Student: The target is the S1 motif domain of human eukaryotic translation initiation factor 2 subunit 1.

Target sequence: EDVVMVNVRSIAEMGAYVSLLEYNNIEGMILLSELSRRRIRSINKLIRIGRNECVVVIRVDKEKGYIDLSKR

Starting antibody Fv, numbered sequentially along each chain: VH: EVQLVQSGAEVKKPGSSVKVSCKASGGSLRYTTLSWVRQAPGQGLEWMGAILLDHGITNYAQKFQGRVTITADESTSTAYMELSSLRSEDTAVYYCARLNLAKSNRMYWGQGTLVTVSS VL: NFMLTQPHSVSESPGKTVTISCTRSSGSIGDTYVQWYQQRPGSAPTTVIYENKTRSSGVPDRFSGSIDSSSNSASLTISGLKTEDEADYYCQSYDISLGTSVFGGGTKLTVL

Predicted starting complex, target first:
């Protein structure tokens, strides 16, 4: 499981859509379930649109073409 | 280009269930959520829940927890919303709405499905 | 878990300008993007503004969106009002902590 730098592009119902800065801005998603270990009010301090964040790759689905990430 | 087509209107009795379908076509479905939003007569829009199509992951509004189930069939690009234990106050137009997170936060809406709950 | 509060109704004459407010009750309006939907009677909503201020294609430039951090609100401004602008307008944003979407109560715009 690799640690990567991402930029948060948008936030919606299921988590955050990001670009992987070290991998030519390929797409990924930080899933809500991988944000919510903390108390609800502190999650807003961890993630914002336009911020660079350090995250862990938890799953790559080459068949469907997505990358799942964790901010833990 | 992006189209959402919902199943037809339904008339249901109190205590029964309804299952509304929403077929998405056009564009990539990668990083796509499909949301369900209802509108009772003369009322505003009320978010019920959503599904992340590729993952099958769901999230529901607290008000509907235990009564709503959202599923998807990725092979047909179709999502379903089932609402159980229907009451007269569930009479509403049910919309599906699509968001492709890889493109933008622009929501695309289905035509709506009227569900009438009456004795 | 927050609410988005909109005025119930607004009205104005053709050619004039209206602003519809959308105030967030807790947390910051700037935490996530705000969208605006237009709904004419009997029709599904359509997106007029997304990502705070970006107009959907086909939406006239007399529609604009803005964010005001000091009042913790978003605004939809429609200048040069036309009778076809008469509709219900909803703001919408996201609750990061719950992973949910939140809609404002809606504003009925009447063009007199």
């Amino acid at each position: 499981e690799d640690v990567v730098m991402v930029n948060v592009r948008s936030i919606a119902e299921m988590g955050a859509y990001v670009s992987l800065l070290e991998y030519n801005n390929i797409e990924g998603m930080i899933l809500l379930s991988e944000l919510s270990r903390r108390r609800i009010r502190s999650i807003n301090k961890l993630i914002r649109i336009g911020r660079n964040e350090c995250v862990v790759v938890i799953r790559v689905d080459k068949e469907k073409g997505y990358i799942d990430l964790s901010k833990r | 280009e992006v189209q959402l087509v919902q199943s037809g209107a339904e008339v249901k009795k109190p205590g029964s269930s309804v299952k509304v379908s929403c077929k998405a076509s056009g564009g990539s479905l990668r990083y796509t959520t499909l949301s369900w939003v209802r509108q009772a007569p003369g009322q505003g829009l009320e978010w019920m829940g959503a599904i992340l199509l590729d993952h099958g992951i769901t999230n529901y509004a607290q008000k509907f927890q235990g009564r709503v189930t959202i599923t998807a069939d990725e092979s047909t690009s179709t999502a379903y919303m089932e609402l159980s234990s229907l009451r007269s106050e569930d009479t509403a137009v049910y919309y599906c709405a699509r968001l492709n997170l890889a493109k933008s936060n622009r929501m695309y809406w289905g035509q709506g499905t009227l569900v009438t709950v009456s004795s | 878990n927050f609410m988005l509060t909109q005025p119930h109704s607004v009205s104005e004459s053709p050619g004039k300008t209206v602003t519809i407010s959308c105030t967030r009750s807790s947390g910051s309006i700037g935490d996530t993007y705000v969208q605006w939907y237009q709904q004419r009677p009997g029709s599904a909503p359509t997106t007029v503004i997304y990502e705070n201020k970006t107009r959907s294609s086909g939406v006239p430039d007399r529609f604009s969106g803005s964010i005001d951090s000091s009042s913790n609100s978003a605004s939809l401004t429609i200048s040069g009002l036309k009778t076809e602008d008469e509709a219900d307008y909803y703001c919408q944003s996201y609750d990061i902590s719950l992973g949910t979407s939140v809609f404002g109560g809606g504003t009925k715009l009447t063009v007199l």

Tutor: Every structure and binding outcome here comes from computation rather than experiment.

Student: What does light-chain G99S do?

Tutor: It scores below the starting design, which remains the incumbent. Gly99, in CDR-L3, only grazes target Glu13 and Leu32. Serine makes fuller contact with Leu32, but heavy-chain Leu52 loses target Met14, a hydrophobic contact that may be worth more.

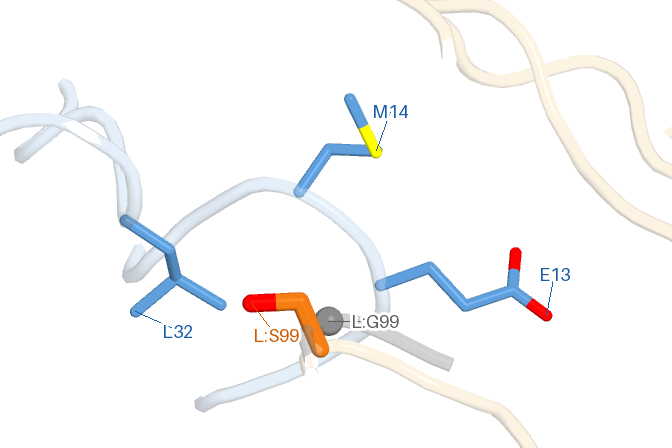
Light-chain G99S, with the old residue in gray, the new one in orange, and target Glu13, Met14 and Leu32 in blue. Here and below, any dashes link polar atoms that lie close in one sampled model; the text counts only contacts that most of the models share.

Student: And light-chain G99K, at the same position?

Tutor: The modelled interaction gets stronger, and this mutant becomes the incumbent. Lysine lies against target Leu32 and Ile40, suggesting that its long hydrocarbon stem reaches surface that glycine and serine cannot. Heavy-chain Asn59 gains a hydrogen bond to the backbone of target Glu13, although heavy-chain Trp47 and light-chain Ser101 lose contact with that residue.

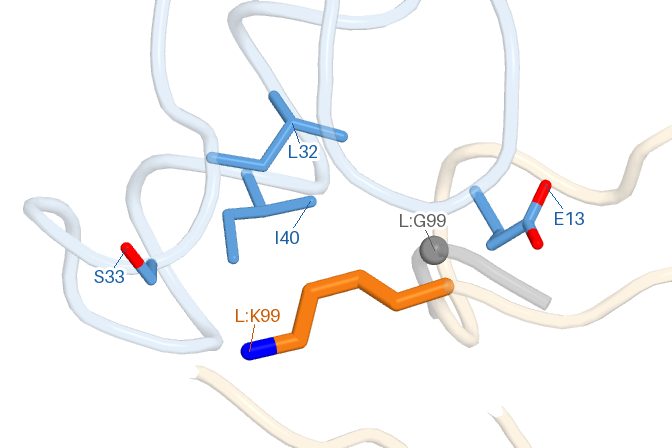
Light-chain G99K beside target Glu13, Leu32, Ser33 and Ile40.

Student: What about light-chain Y94F?

Tutor: It scores about level with the incumbent, so tyrosine stays. Either ring at this CDR-L3 position rests against target Ala12 and Glu13, which suggests the hydroxyl adds little. Elsewhere, light-chain Tyr33 gains a hydrogen bond to the backbone of target Arg9, while heavy-chain Ser35 loses its bond to target Glu13.

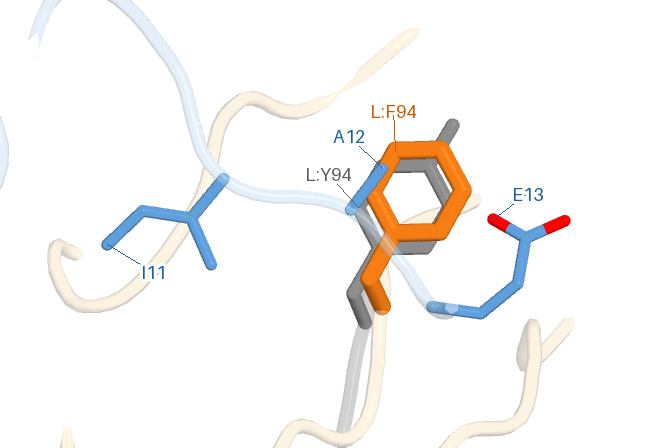
Light-chain Y94F with target Ile11, Ala12 and Glu13.

Student: How does heavy-chain N105V, in CDR-H3, fare?

Tutor: It comes out behind in the prediction and is dropped. Asparagine brushes target Ser10, Ile11 and Ala12, whereas valine brushes only Ser10. Light-chain Ile96 also loses target Leu32. Other contacts form, however, so the cause is unclear.

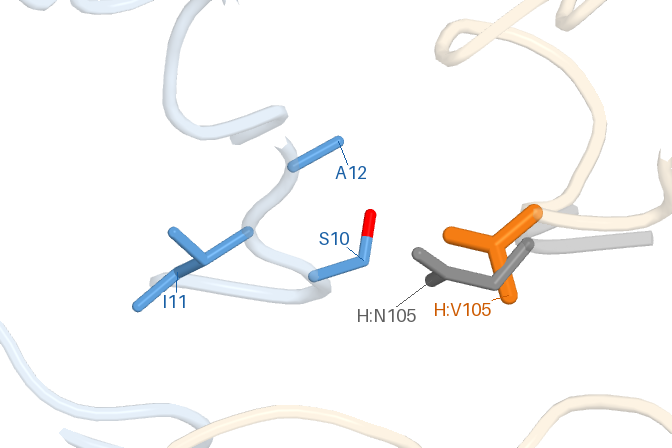
Heavy-chain N105V near target Ser10, Ile11 and Ala12.

Student: Suppose heavy-chain T33V, D54S and L101Y come together?

Tutor: That mutant scores above the incumbent, and all three mutations carry forward. In CDR-H1, Val33 meets target Met14 as threonine did, with a methyl replacing the hydroxyl, plausibly a better match for methionine. In CDR-H2, Ser54 stays against target Tyr66 but gives up aspartate's hydrogen bond to it. In CDR-H3, Tyr101 keeps leucine's contacts with target Ala12 and Tyr17, now using a broad aromatic ring. This comparison alone cannot assign the credit.

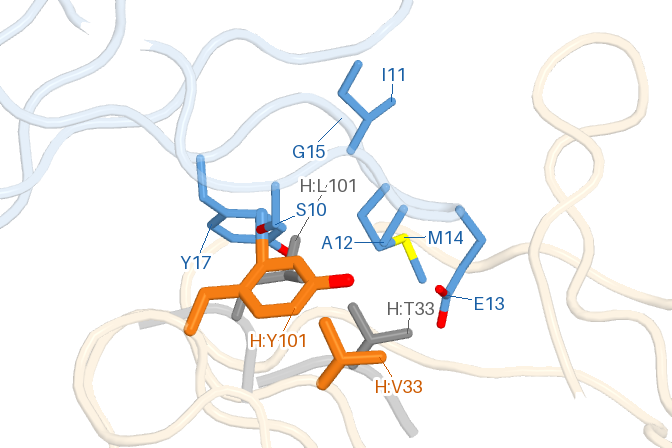
Heavy-chain L101Y and T33V with target residues including Ala12, Met14 and Tyr17.

Student: What happens with heavy-chain Y31K?

Tutor: The prediction hardly moves, and tyrosine is kept. In CDR-H1, Tyr31 touches target Tyr17, Glu27, Gly28, Met29 and Tyr66, and hydrogen-bonds to the backbone of target Ile67. Lysine instead touches target Gly65 and forms a salt bridge with target Glu27. Heavy-chain Arg30 loses those same partners and bonds to the backbone of target Lys62 and Glu63. The new polar contacts may make up for the missing ring.

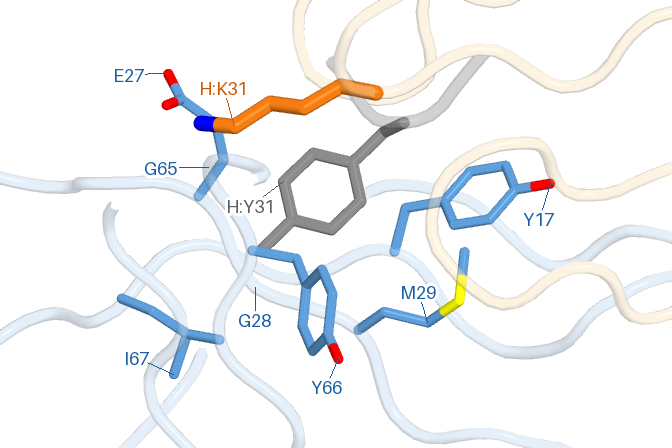
Heavy-chain Y31K with target residues including Tyr17, Glu27, Met29, Gly65 and Tyr66.

Student: And heavy-chain Y101I and A102Y, combined with light-chain D31Y?

Tutor: This mutant scores far below the incumbent and is discarded. Beforehand, heavy-chain Tyr101 contacts target Ala12 and Tyr17, heavy-chain Ala102 skims target Glu27, and light-chain Asp31, in CDR-L1, meets target Ile43. Afterwards, the antibody cannot be placed reliably, so there are no new contacts to interpret. Crowding by the added rings is possible, but no single mutation can be blamed.

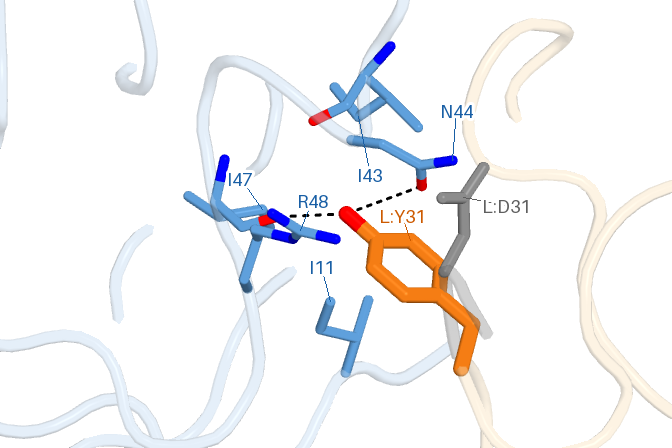
Light-chain D31Y with target Ile11, Ile43, Asn44, Ile47 and Arg48.

Student: What does heavy-chain I57F change?

Tutor: The modelled interaction gets weaker, so isoleucine stays. Both side chains reach target Leu31 from CDR-H2, but with phenylalanine, heavy-chain Leu52 loses target Met29 and heavy-chain His55 loses target Tyr66. The larger ring may unsettle its neighbours, and new hydrogen bonds elsewhere apparently do not compensate.

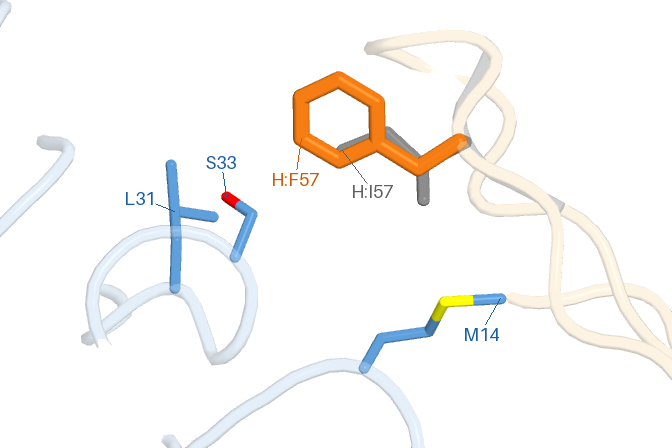
Heavy-chain I57F beside target Met14, Leu31 and Ser33.

Student: How about heavy-chain N105L with light-chain D31V and Y94F?

Tutor: Together they come out behind in the prediction, and none is kept. Heavy-chain Leu105 makes fuller contact with target Ser10, light-chain position 31 switches from target Ile43 to Asn44, and light-chain Phe94 keeps tyrosine's partners. Meanwhile, heavy-chain Leu52 and Ile57 lose target Met29 and Leu31, respectively. That lost hydrophobic contact could be the cost, though its source is not isolated.

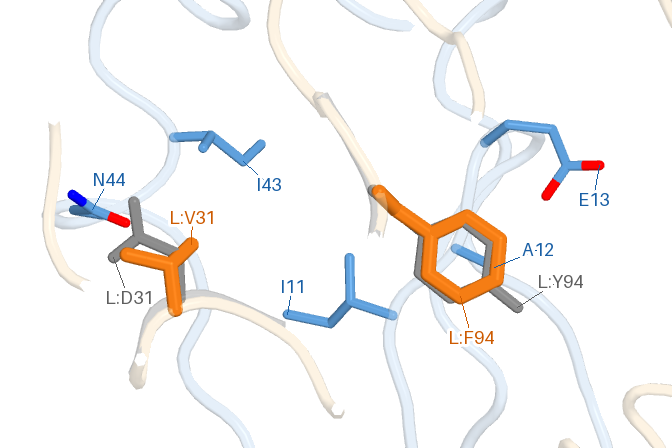
Light-chain Y94F and D31V with target Ile11, Ala12, Glu13, Ile43 and Asn44.

Student: And light-chain D31S alone?

Tutor: It roughly ties with the incumbent, which stays. Aspartate's contact with target Ile43 gives way to glancing contacts with target Ile11, Ile43, Asn44 and Ile49, while the backbone of heavy-chain Ala102 gains a hydrogen bond to target Arg9. The negative charge here seems dispensable.

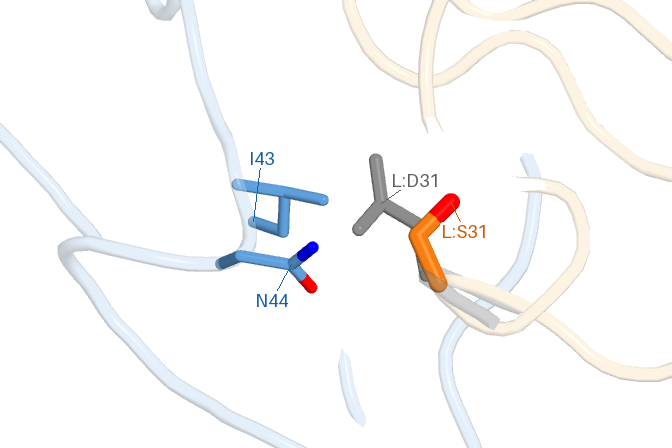
Light-chain D31S near target Ile43 and Asn44.

Student: Where does heavy-chain N105Y land?

Tutor: About even in the prediction, so asparagine remains. Its faint contact with target Ser10 is exchanged for faint contacts with target Tyr17 and Glu27. New hydrogen bonds, including one from heavy-chain Asn100 to target Tyr17, may offset the lost salt bridge between heavy-chain Arg30 and target Glu27.

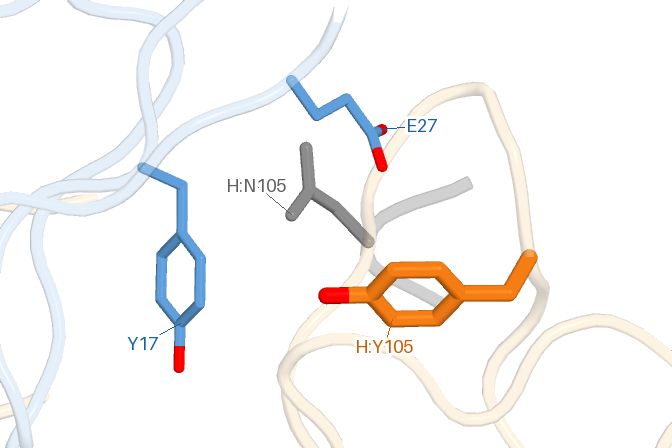
Heavy-chain N105Y near target Tyr17 and Glu27, with the old binder laid onto the new pose.

Student: What if heavy-chain Y101L restores the original leucine?

Tutor: The modelled interaction gets weaker, and Tyr101 is retained. Leucine keeps target Tyr17 but loses Ala12, and heavy-chain Asn59 loses target Met14, though heavy-chain Lys103 gains a salt bridge with target Glu27. This isolates a benefit of tyrosine in the incumbent. Its ring may fill the site better, but leucine reaches target Ala12 in an earlier design, so reach alone is an incomplete explanation.

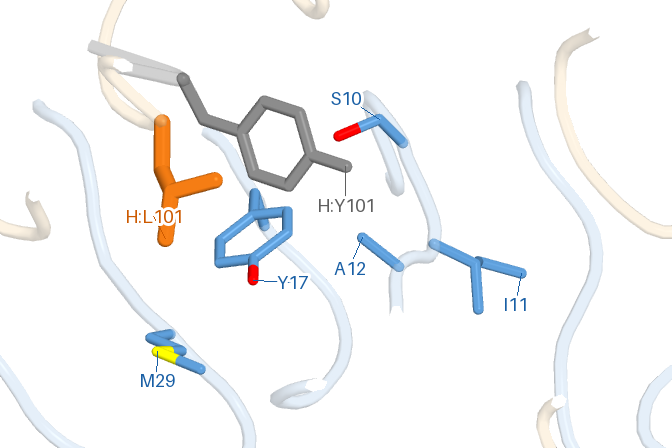
Heavy-chain Y101L with target Ser10, Ile11, Ala12, Tyr17 and Met29.

Student: What of heavy-chain V33T with light-chain Y33H and K99G?

Tutor: The combination scores slightly below the incumbent and is set aside. Heavy-chain Thr33 still meets target Met14. In CDR-L1, His33 keeps target Ser10 and Ile49 but lacks tyrosine's hydrogen bond to the backbone of target Arg9. Light-chain Gly99 only grazes target Leu32, where lysine makes full contact. Either loss could contribute, as could the broken salt bridge between heavy-chain Glu74 and target Lys64.

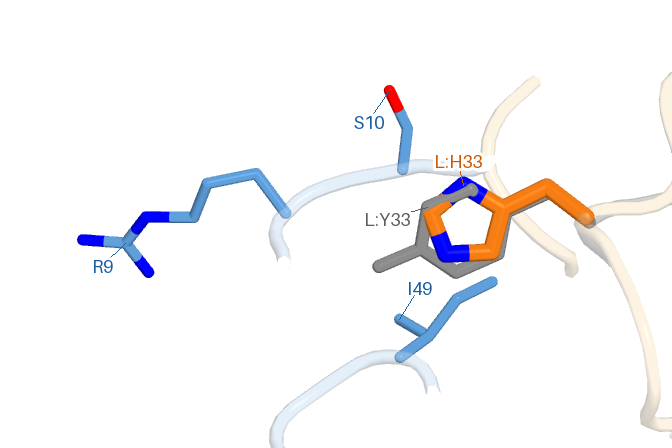
Light-chain Y33H beside target Arg9, Ser10 and Ile49.

Student: And light-chain T100S?

Tutor: It comes out slightly ahead in the prediction and becomes the incumbent. This CDR-L3 residue sheds a methyl group and keeps its hydroxyl. Both versions merely brush target Glu13, so the contacts do not explain the small gain.

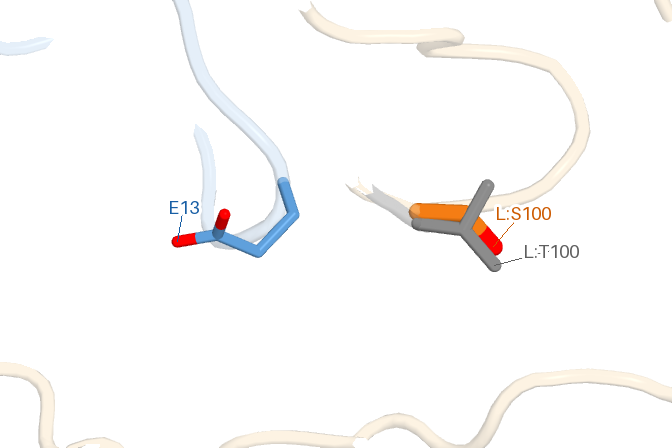
Light-chain T100S near target Glu13.

Student: Which design is best overall?

Tutor: The one with heavy-chain T33V, D54S and L101Y plus light-chain G99K and T100S. It scores far above the start, and its interface is predicted with confidence.

Its sequence: VH: EVQLVQSGAEVKKPGSSVKVSCKASGGSLRYTVLSWVRQAPGQGLEWMGAILLSHGITNYAQKFQGRVTITADESTSTAYMELSSLRSEDTAVYYCARLNYAKSNRMYWGQGTLVTVSS VL: NFMLTQPHSVSESPGKTVTISCTRSSGSIGDTYVQWYQQRPGSAPTTVIYENKTRSSGVPDRFSGSIDSSSNSASLTISGLKTEDEADYYCQSYDISLKSSVFGGGTKLTVL

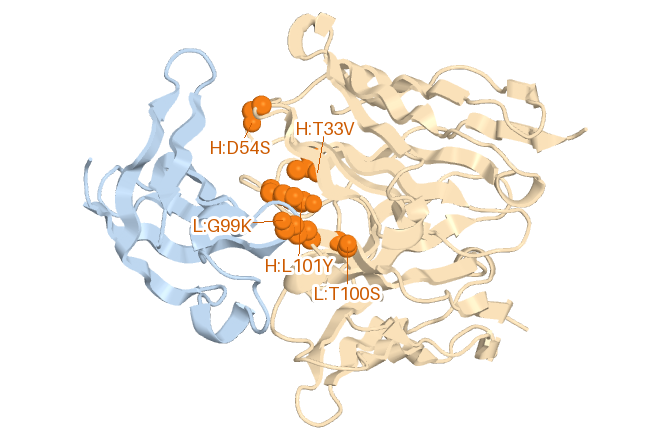
The whole final complex, with the target pale blue, the binder pale orange, and side chains that differ from the start as orange spheres.

Student: So what does this target want from a binder?

Tutor: The predictions favor covering its hydrophobic patches with side chains of suitable shape. The clearest cases are tyrosine at heavy-chain 101, against target Ala12 and Tyr17, and the long lysine at light-chain 99, against target Leu32. Aliphatic heavy-chain Val33, Leu52 and Ile57 cover target Met14, Met29 and Leu31, while light-chain Ile96 and the rings at light-chain 33 and 94 line the target stretch from Ser10 to Glu13.

Heavy-chain Arg30, His55 and framework Glu74 add polar links to target Glu27, Asp68 and Lys64, respectively, though none is tested by mutation. There is latitude for tyrosine or lysine at heavy-chain 31, tyrosine or phenylalanine at light-chain 94, and aspartate or serine at light-chain 31.

The predictions disfavor serine at light-chain 99, phenylalanine at heavy-chain 57, valine at heavy-chain 105 and, most sharply, heavy-chain Y101I and A102Y combined with light-chain D31Y.